The target was an HTH cro/C1-type domain-containing protein.

Target sequence: MSKFFEDLLESVQQMDEIHRGERQPSREFVVDSLQVKEIRKATGLTQAKFAAMIDVQLGTLRNWEQGRREPTGPAKALLRAIHNDPKNVIQALSSV

Starting minibinder sequence: QNLLREFDRDTLRIMKVLLKIGRVFIRRERKGAKDKKLDEFYKRLEERVDEIEEEIDKVLAER

The two are predicted to dock like this:
Amino acid sequence: MSKFFEDLLESVQQMDEIHRGERQPSREFVVDSLQVKEIRKATGLTQAKFAAMIDVQLGTLRNWEQGRREPTGPAKALLRAIHNDPKNVIQALSSV
Amino acid sequence: QNLLREFDRDTLRIMKVLLKIGRVFIRRERKGAKDKKLDEFYKRLEERVDEIEEEIDKVLAER
Repeated sequence: MSKFFEDLLESVQQMDEIHRGERQPSREFVVDSLQVKEIRKATGLTQAKFAAMIDVQLGTLRNWEQGRREPTGPAKALLRAIHNDPKNVIQALSSV
Repeated sequence: QNLLREFDRDTLRIMKVLLKIGRVFIRRERKGAKDKKLDEFYKRLEERVDEIEEEIDKVLAER
């Protein structure tokens, strides 16, 4: 089982635990610094297309790229998934 | 006790995107499953993803 898939399953499991009331949403953990702009550039997508793909407002994405705001925990998990396997993640999100 | 309500609308929408990715990759792993136990494991994971997504939809609809 790949590291990418293991990290993805962990994210799903954590969401399930939160749904069942067995895990509190994380508010205290130090998160890795993410280069949101570099992650987007690696996909080849414009800001507008990338924002639409991950269902965030364009202004939110711009603030993340400029370092004005830090992404939320779930947003960081999503960005890490894209960073680790951009082609397959984009393909998964492009299937209707 | 459903703690998904502690997330705002934007975060819940991002969680749905992550679940969509999860569903696709779980299905791909399930197609490669070598035995019935592994297939059932992935089937249960898909069901969990569906249940979480449904609850997120309910929370979003309330707002």

All complexes described here were modeled, and the binding outcomes were predicted from them rather than measured.

## Mutant 1: L4F

The change L4F, in the binder's N-terminal loop, came out ahead of the starting design in the prediction. Like the leucine, the phenylalanine rested against target I18 and H19, and its broader ring may have covered them better. Nearby, binder N2 gained contact with target H19, while binder Q1 lost its backbone hydrogen bond to target G21. This mutant became the running best.

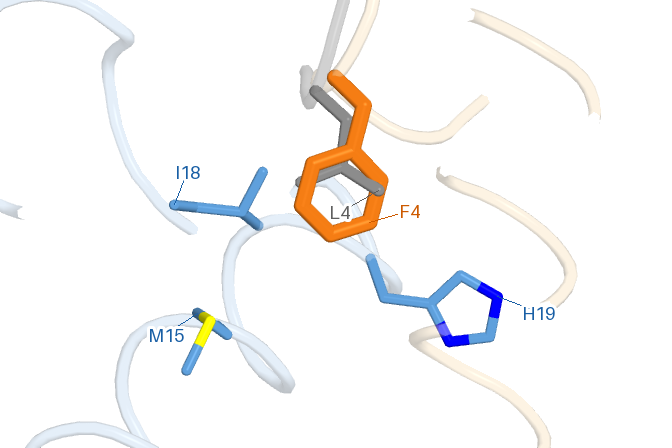
L4F beside target M15, I18 and H19, with the old side chain in gray, the new one in orange and target residues in blue. Throughout, dashed lines are the polar contacts of just the one model drawn; only those that persist from model to model count as bonds in the text.

## Mutant 2: L3G, F25A, E29K

Together, L3G, F25A and E29K were expected to hurt binding, and they were not kept. In helix 1, binder F25 had touched target F4, F5, L8, N88 and V89, of which alanine reached only F5. Binder G3 kept the backbone hydrogen bond to target I18 but lost G21 and R23, and binder K29 still met target F5. Reduced packing was a plausible cause, though no single change could be blamed.

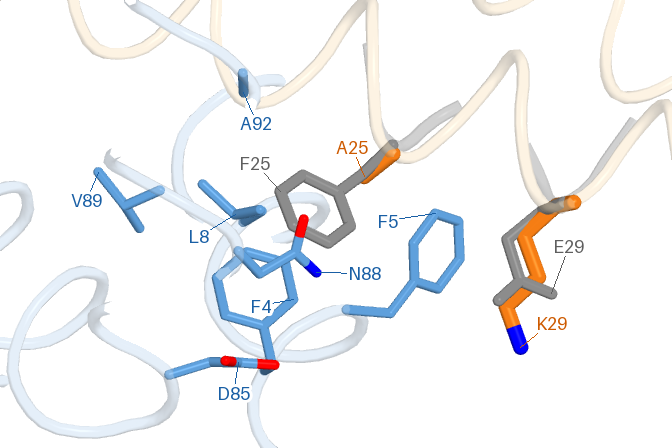
F25A and E29K with target F4, F5, L8, N88 and V89.

## Mutant 3: Q1N, F4A, I14M

Combining Q1N, F4A and I14M put the design far behind the running best in the prediction. Binder A4 lost the ring's contacts with target I18 and H19, and neighboring binder L3 lost its backbone hydrogen bond. In helix 1, M14 kept target V56 and A75 but exchanged P74 and L78 for W64. Binder Q1 had only grazed the target, so the changes at the two hydrophobic positions were the likelier causes.

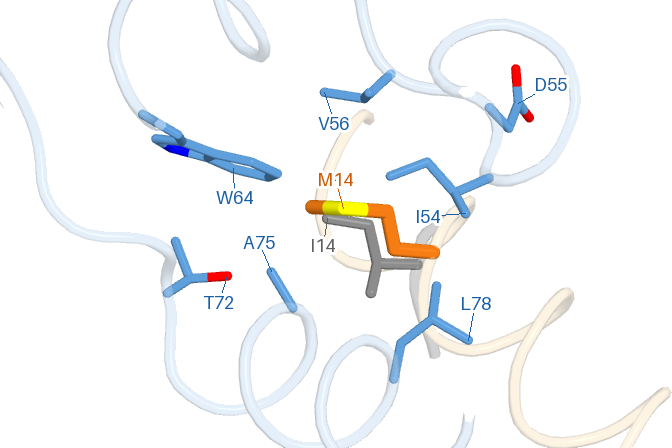
I14M among target V56, W64, A75 and L78.

## Mutant 4: I26K

On its own, I26K was expected to hurt greatly. This helix 1 isoleucine had lain against target F5 and L9, whereas lysine only brushed F5. The distant backbone hydrogen bond between binder L3 and target I18 also disappeared. A flexible, charged side chain was apparently a poor cover for this nonpolar patch, and I26 stayed.

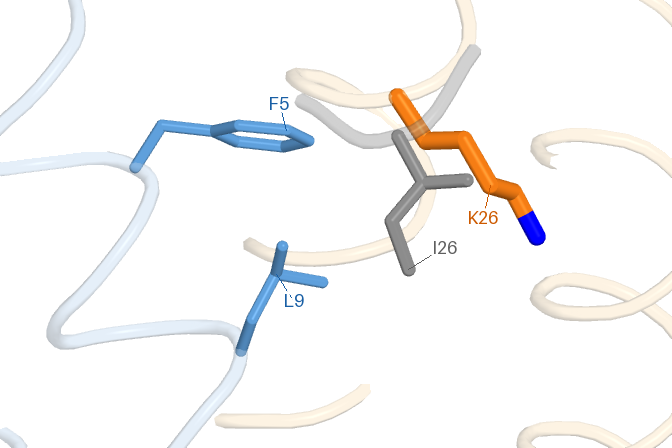
I26K next to target F5 and L9.

## Mutant 5: I52H

In helix 2, I52H came out behind in the prediction. Histidine preserved the contacts with target M15, D16 and H19 and added hydrogen bonds to D16 and H19, but binder R48 lost its own bond to H19. The new bonds may not have repaid that loss and the cost of removing a polar side chain from water.

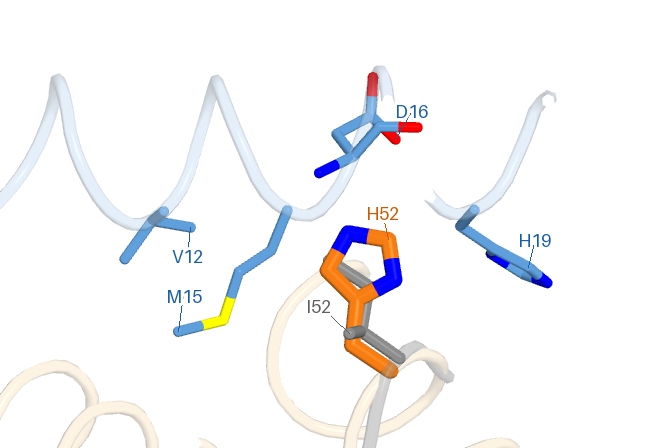
I52H with target V12, M15, D16 and H19.

## Mutant 6: F25Y, I52R

The prediction placed the pair F25Y and I52R behind the running best. Binder Y25 hydrogen-bonded to target D85 and kept F4 and L8, but gave up F5, N88 and V89. Binder R52 formed a salt bridge with target D16 and a hydrogen bond to H19 while leaving target M15. Both changes traded packing for polar contacts, and either could have been responsible.

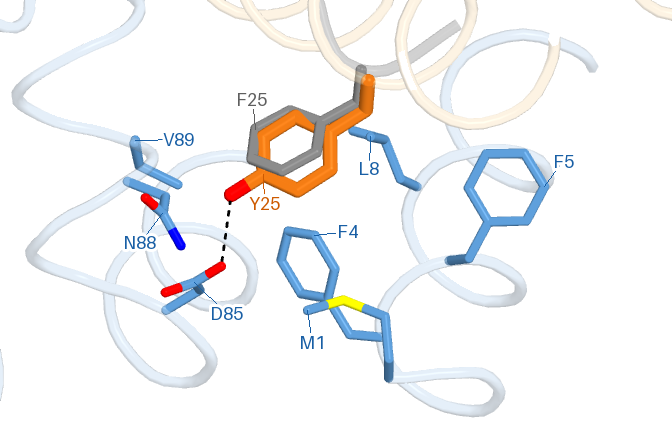
F25Y among target F4, F5, L8, D85, N88 and V89.

## Mutant 7: E6P, R48I, E51N

The mutant carrying E6P, R48I and E51N fell behind in the prediction. In helix 2, R48 had made a salt bridge with target D16 and a hydrogen bond to H19, while isoleucine merely leaned on D16. Binder P6 reached target P25, but the loop lost its backbone bond to target I18. Binder position 51 remained marginal. The lost polar contacts offered a possible explanation.

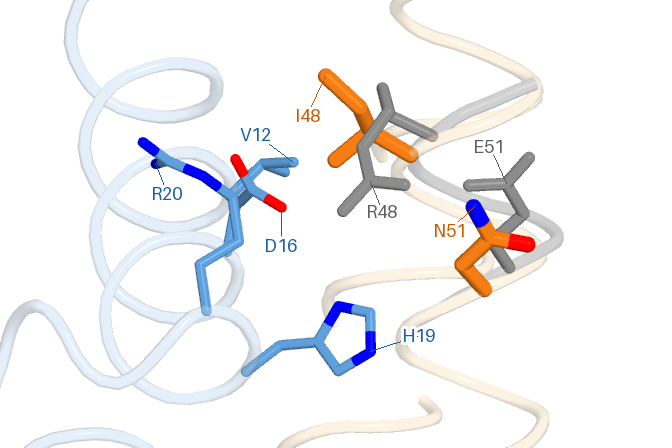
R48I and E51N near target V12, D16, H19 and R20.

## Mutant 8: N2T, Y42I, I52N

As a set, N2T, Y42I and I52N were expected to hurt. Binder T2 gained a hydrogen bond to the backbone of target H19, and binder N52 gained one to target D16. However, N52 no longer reached target M15, binder I42 lost the tyrosine's contact with target F5, and binder R48 lost its bond to target H19. Added hydrogen bonds again seemed not to offset what they displaced.

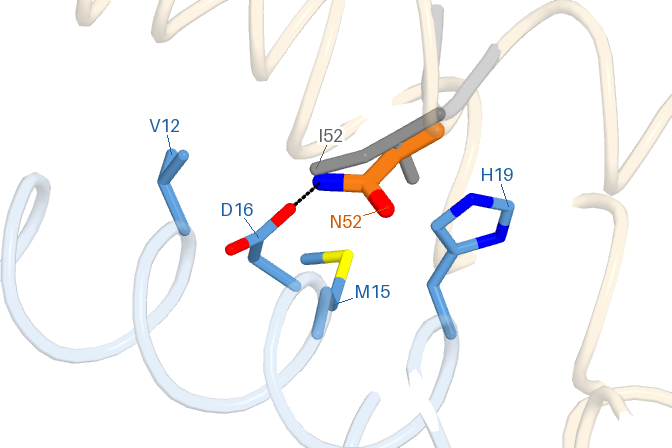
I52N facing target V12, M15, D16 and H19.

## Mutant 9: F4Y, I21K, L45Y

With F4Y, I21K and L45Y, the design came out far behind in the prediction. It could not be placed reliably on the target, so its contacts were unknown. Previously, binder I21 had nestled among target L8, V89 and L93, binder F4 had covered target I18 and H19, and binder L45 had skimmed target L9. A charge in the hydrophobic site of I21 was a reasonable suspect, but it was not tested alone.

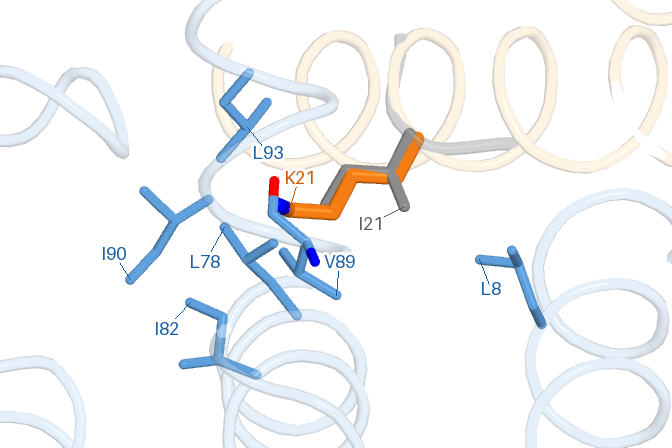
I21K laid onto the earlier design's pose, near target L8, V89 and L93.

## Mutant 10: F7V

The single loop change F7V was expected to hurt. Phenylalanine had contacted target I18, whereas valine touched P25 instead. Binder L3 also shifted from target R23 to P25, and binder I52 lost target H19. Valine was probably too short to replace the ring against I18. The running best still carried only L4F.

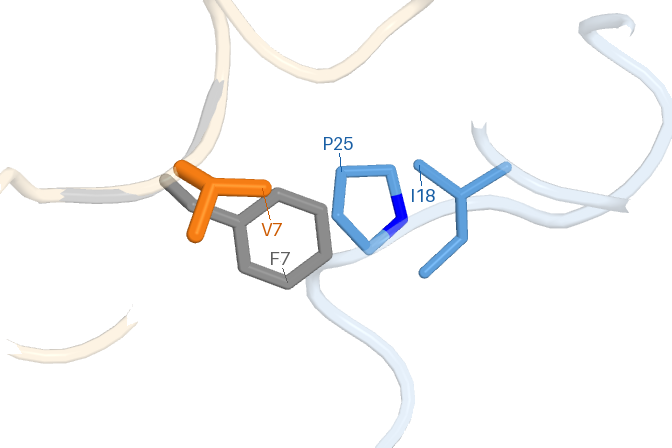
F7V with target I18 and P25.

## Mutant 11: Q1S, D10E

Q1S and D10E came out ahead in the prediction, and both were carried forward. In helix 1, D10 had made no lasting contact with the target. Glutamate, longer by a methylene group, lay against target V56 and T60 and hydrogen-bonded to T60 and the backbone of Q57. Binder S1 only grazed target H19, R20 and G21. The extra reach of E10 was therefore the likelier explanation, although neither change was isolated.

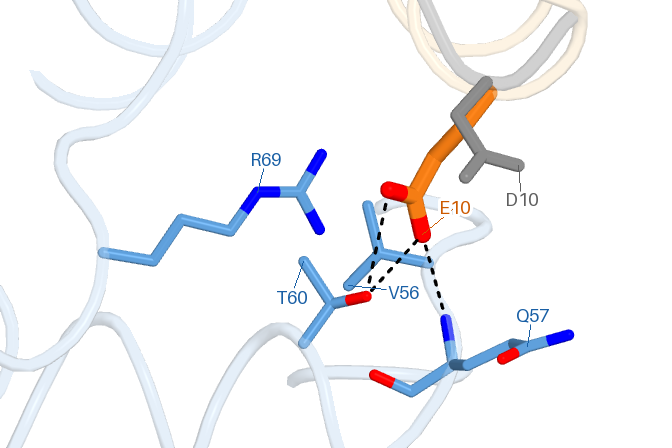
D10E beside target V56, Q57, T60 and R69.

## Mutant 12: E10A, L18H

Relative to the new running best, E10A and L18H were expected to hurt greatly. Alanine erased the contacts of binder E10 with target V56, Q57 and T60. Further along helix 1, H18 kept target M15, A77 and L78, lost P74 and hydrogen-bonded to S11. The penalty could have come from removing the glutamate, from placing a polar ring in a largely nonpolar site, or from both.

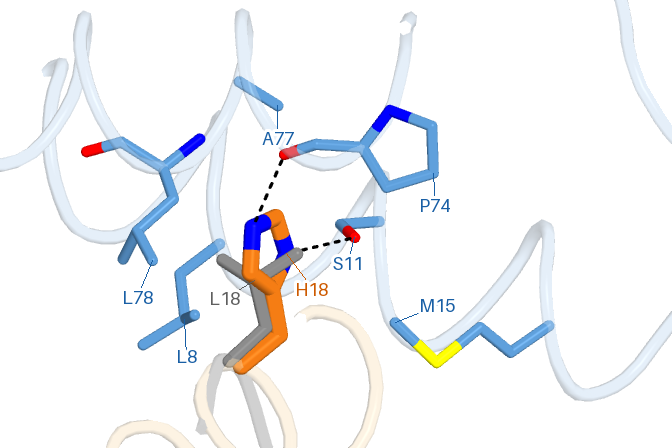
L18H among target S11, M15, P74, A77 and L78.

## Mutant 13: V24A, R28E

V24A with R28E, both in helix 1, finished behind in the prediction. Binder A24 still touched target A92, while binder E28 lost the arginine's faint contacts with target N88 and Q91. These small differences did not clearly explain the outcome.

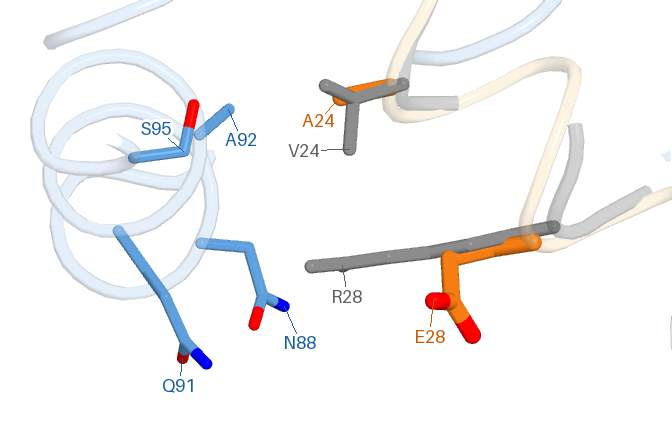
V24A and R28E near target N88, Q91, A92 and S95.

## Mutant 14: E29L, E55T

Introducing E29L and E55T was expected to hurt. Binder position 29 moved from target F5 to L9, and binder I26 also lost F5. In helix 2, T55 kept the contact with target H19 and added a hydrogen bond to it. Uncovering target F5 may have outweighed that gain.

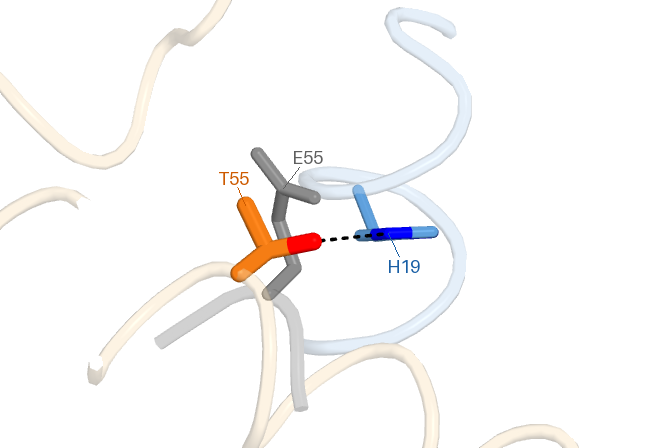
E55T beside target H19.

## Mutant 15: I14L, K20R, R28E

The prediction put I14L, K20R and R28E far behind the running best. Binder L14 held target V56 and A75 but lost P74 and L78, as methionine had, and binder E10 lost its bond to the backbone of target Q57. Binder R20 still hydrogen-bonded to the backbone of target L93 but no longer packed against it, and binder E28 made no stable contact. The branching of isoleucine may have mattered at position 14, although it was never changed alone.

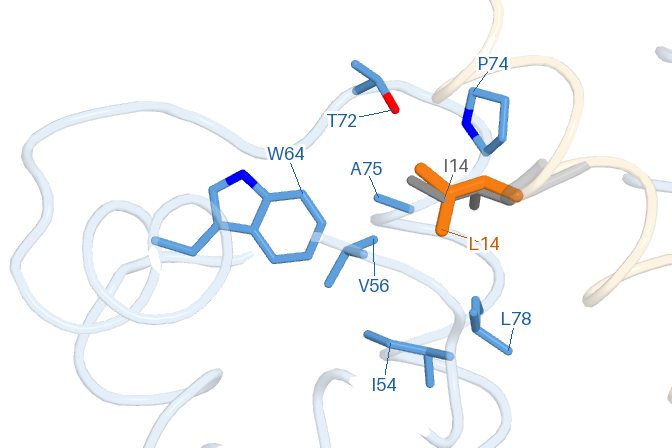
I14L among target V56, P74, A75 and L78.

## Mutant 16: F25Q, R28K, V49I

In combination, F25Q, R28K and V49I were expected to help, and all were kept. Binder Q25 retained the ring's contacts with target F4, F5 and L8 and hydrogen-bonded to target N88, as did binder K28. In helix 2, I49 settled against target V12, which valine had scarcely reached. Elsewhere, binder E6 gained a salt bridge with target R23, while binder K20 lost its bond to target L93. The set may have benefited from adding polar contacts while preserving packing.

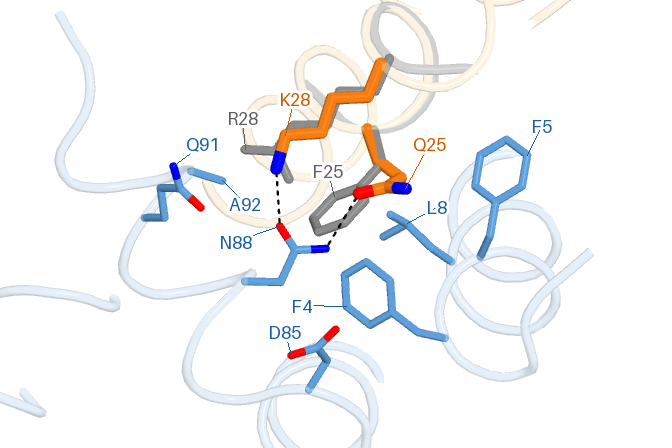
F25Q and R28K with target F4, F5, L8 and N88.

## The final design and what the predictions favored

Mutant 16 was the best design overall. It carried Q1S, L4F, D10E, F25Q, R28K and V49I, and came out far ahead of the starting design in the prediction, with a confidently modeled interface.

Final sequence: SNLFREFDRETLRIMKVLLKIGRVQIRKERKGAKDKKLDEFYKRLEERIDEIEEEIDKVLAER

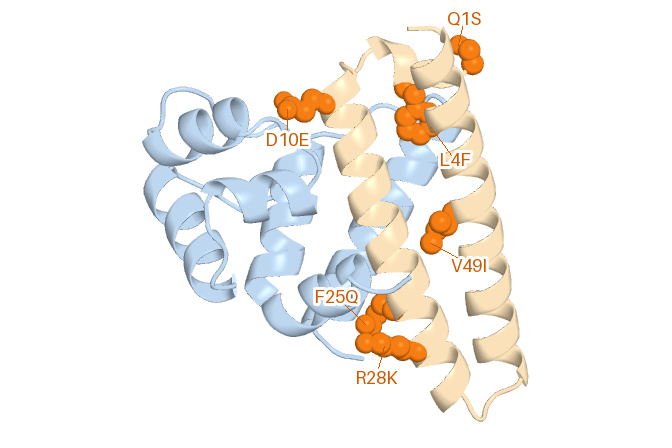
The whole final complex, with the target in pale blue, the binder in pale orange and side chains that differ from the start as orange spheres.

The predictions favored a hydrophobic face on helix 1. Binder I14 and L18 covered target P74 and L78, binder I21 sat among target L8, V89 and L93, and binder I26 covered target F5 and L9. In the binder loop, phenylalanines at positions 4 and 7 were preferred to the smaller side chains tried against target I18. Helix 2 fared best with isoleucine at position 52, against target M15, D16 and H19, and the best design added another at position 49, against target V12.

Polar residues were favored where they reached a partner without sacrificing packing, although this evidence came from combined changes. They included binder E10 at target Q57 and T60, binder Q25 and K28 at target N88, and binder R48 at target D16 and H19.

The clearest things to avoid in the binder were lysine at position 26, valine at 7 and histidine at 52, each tested alone. Combined changes also argued against polar or charged residues at 18 and 21, replacing I14, truncating positions 4 or 25, and glutamate at 28. Overall, the predictions favored hydrogen bonds that supplemented existing contacts over those that displaced them.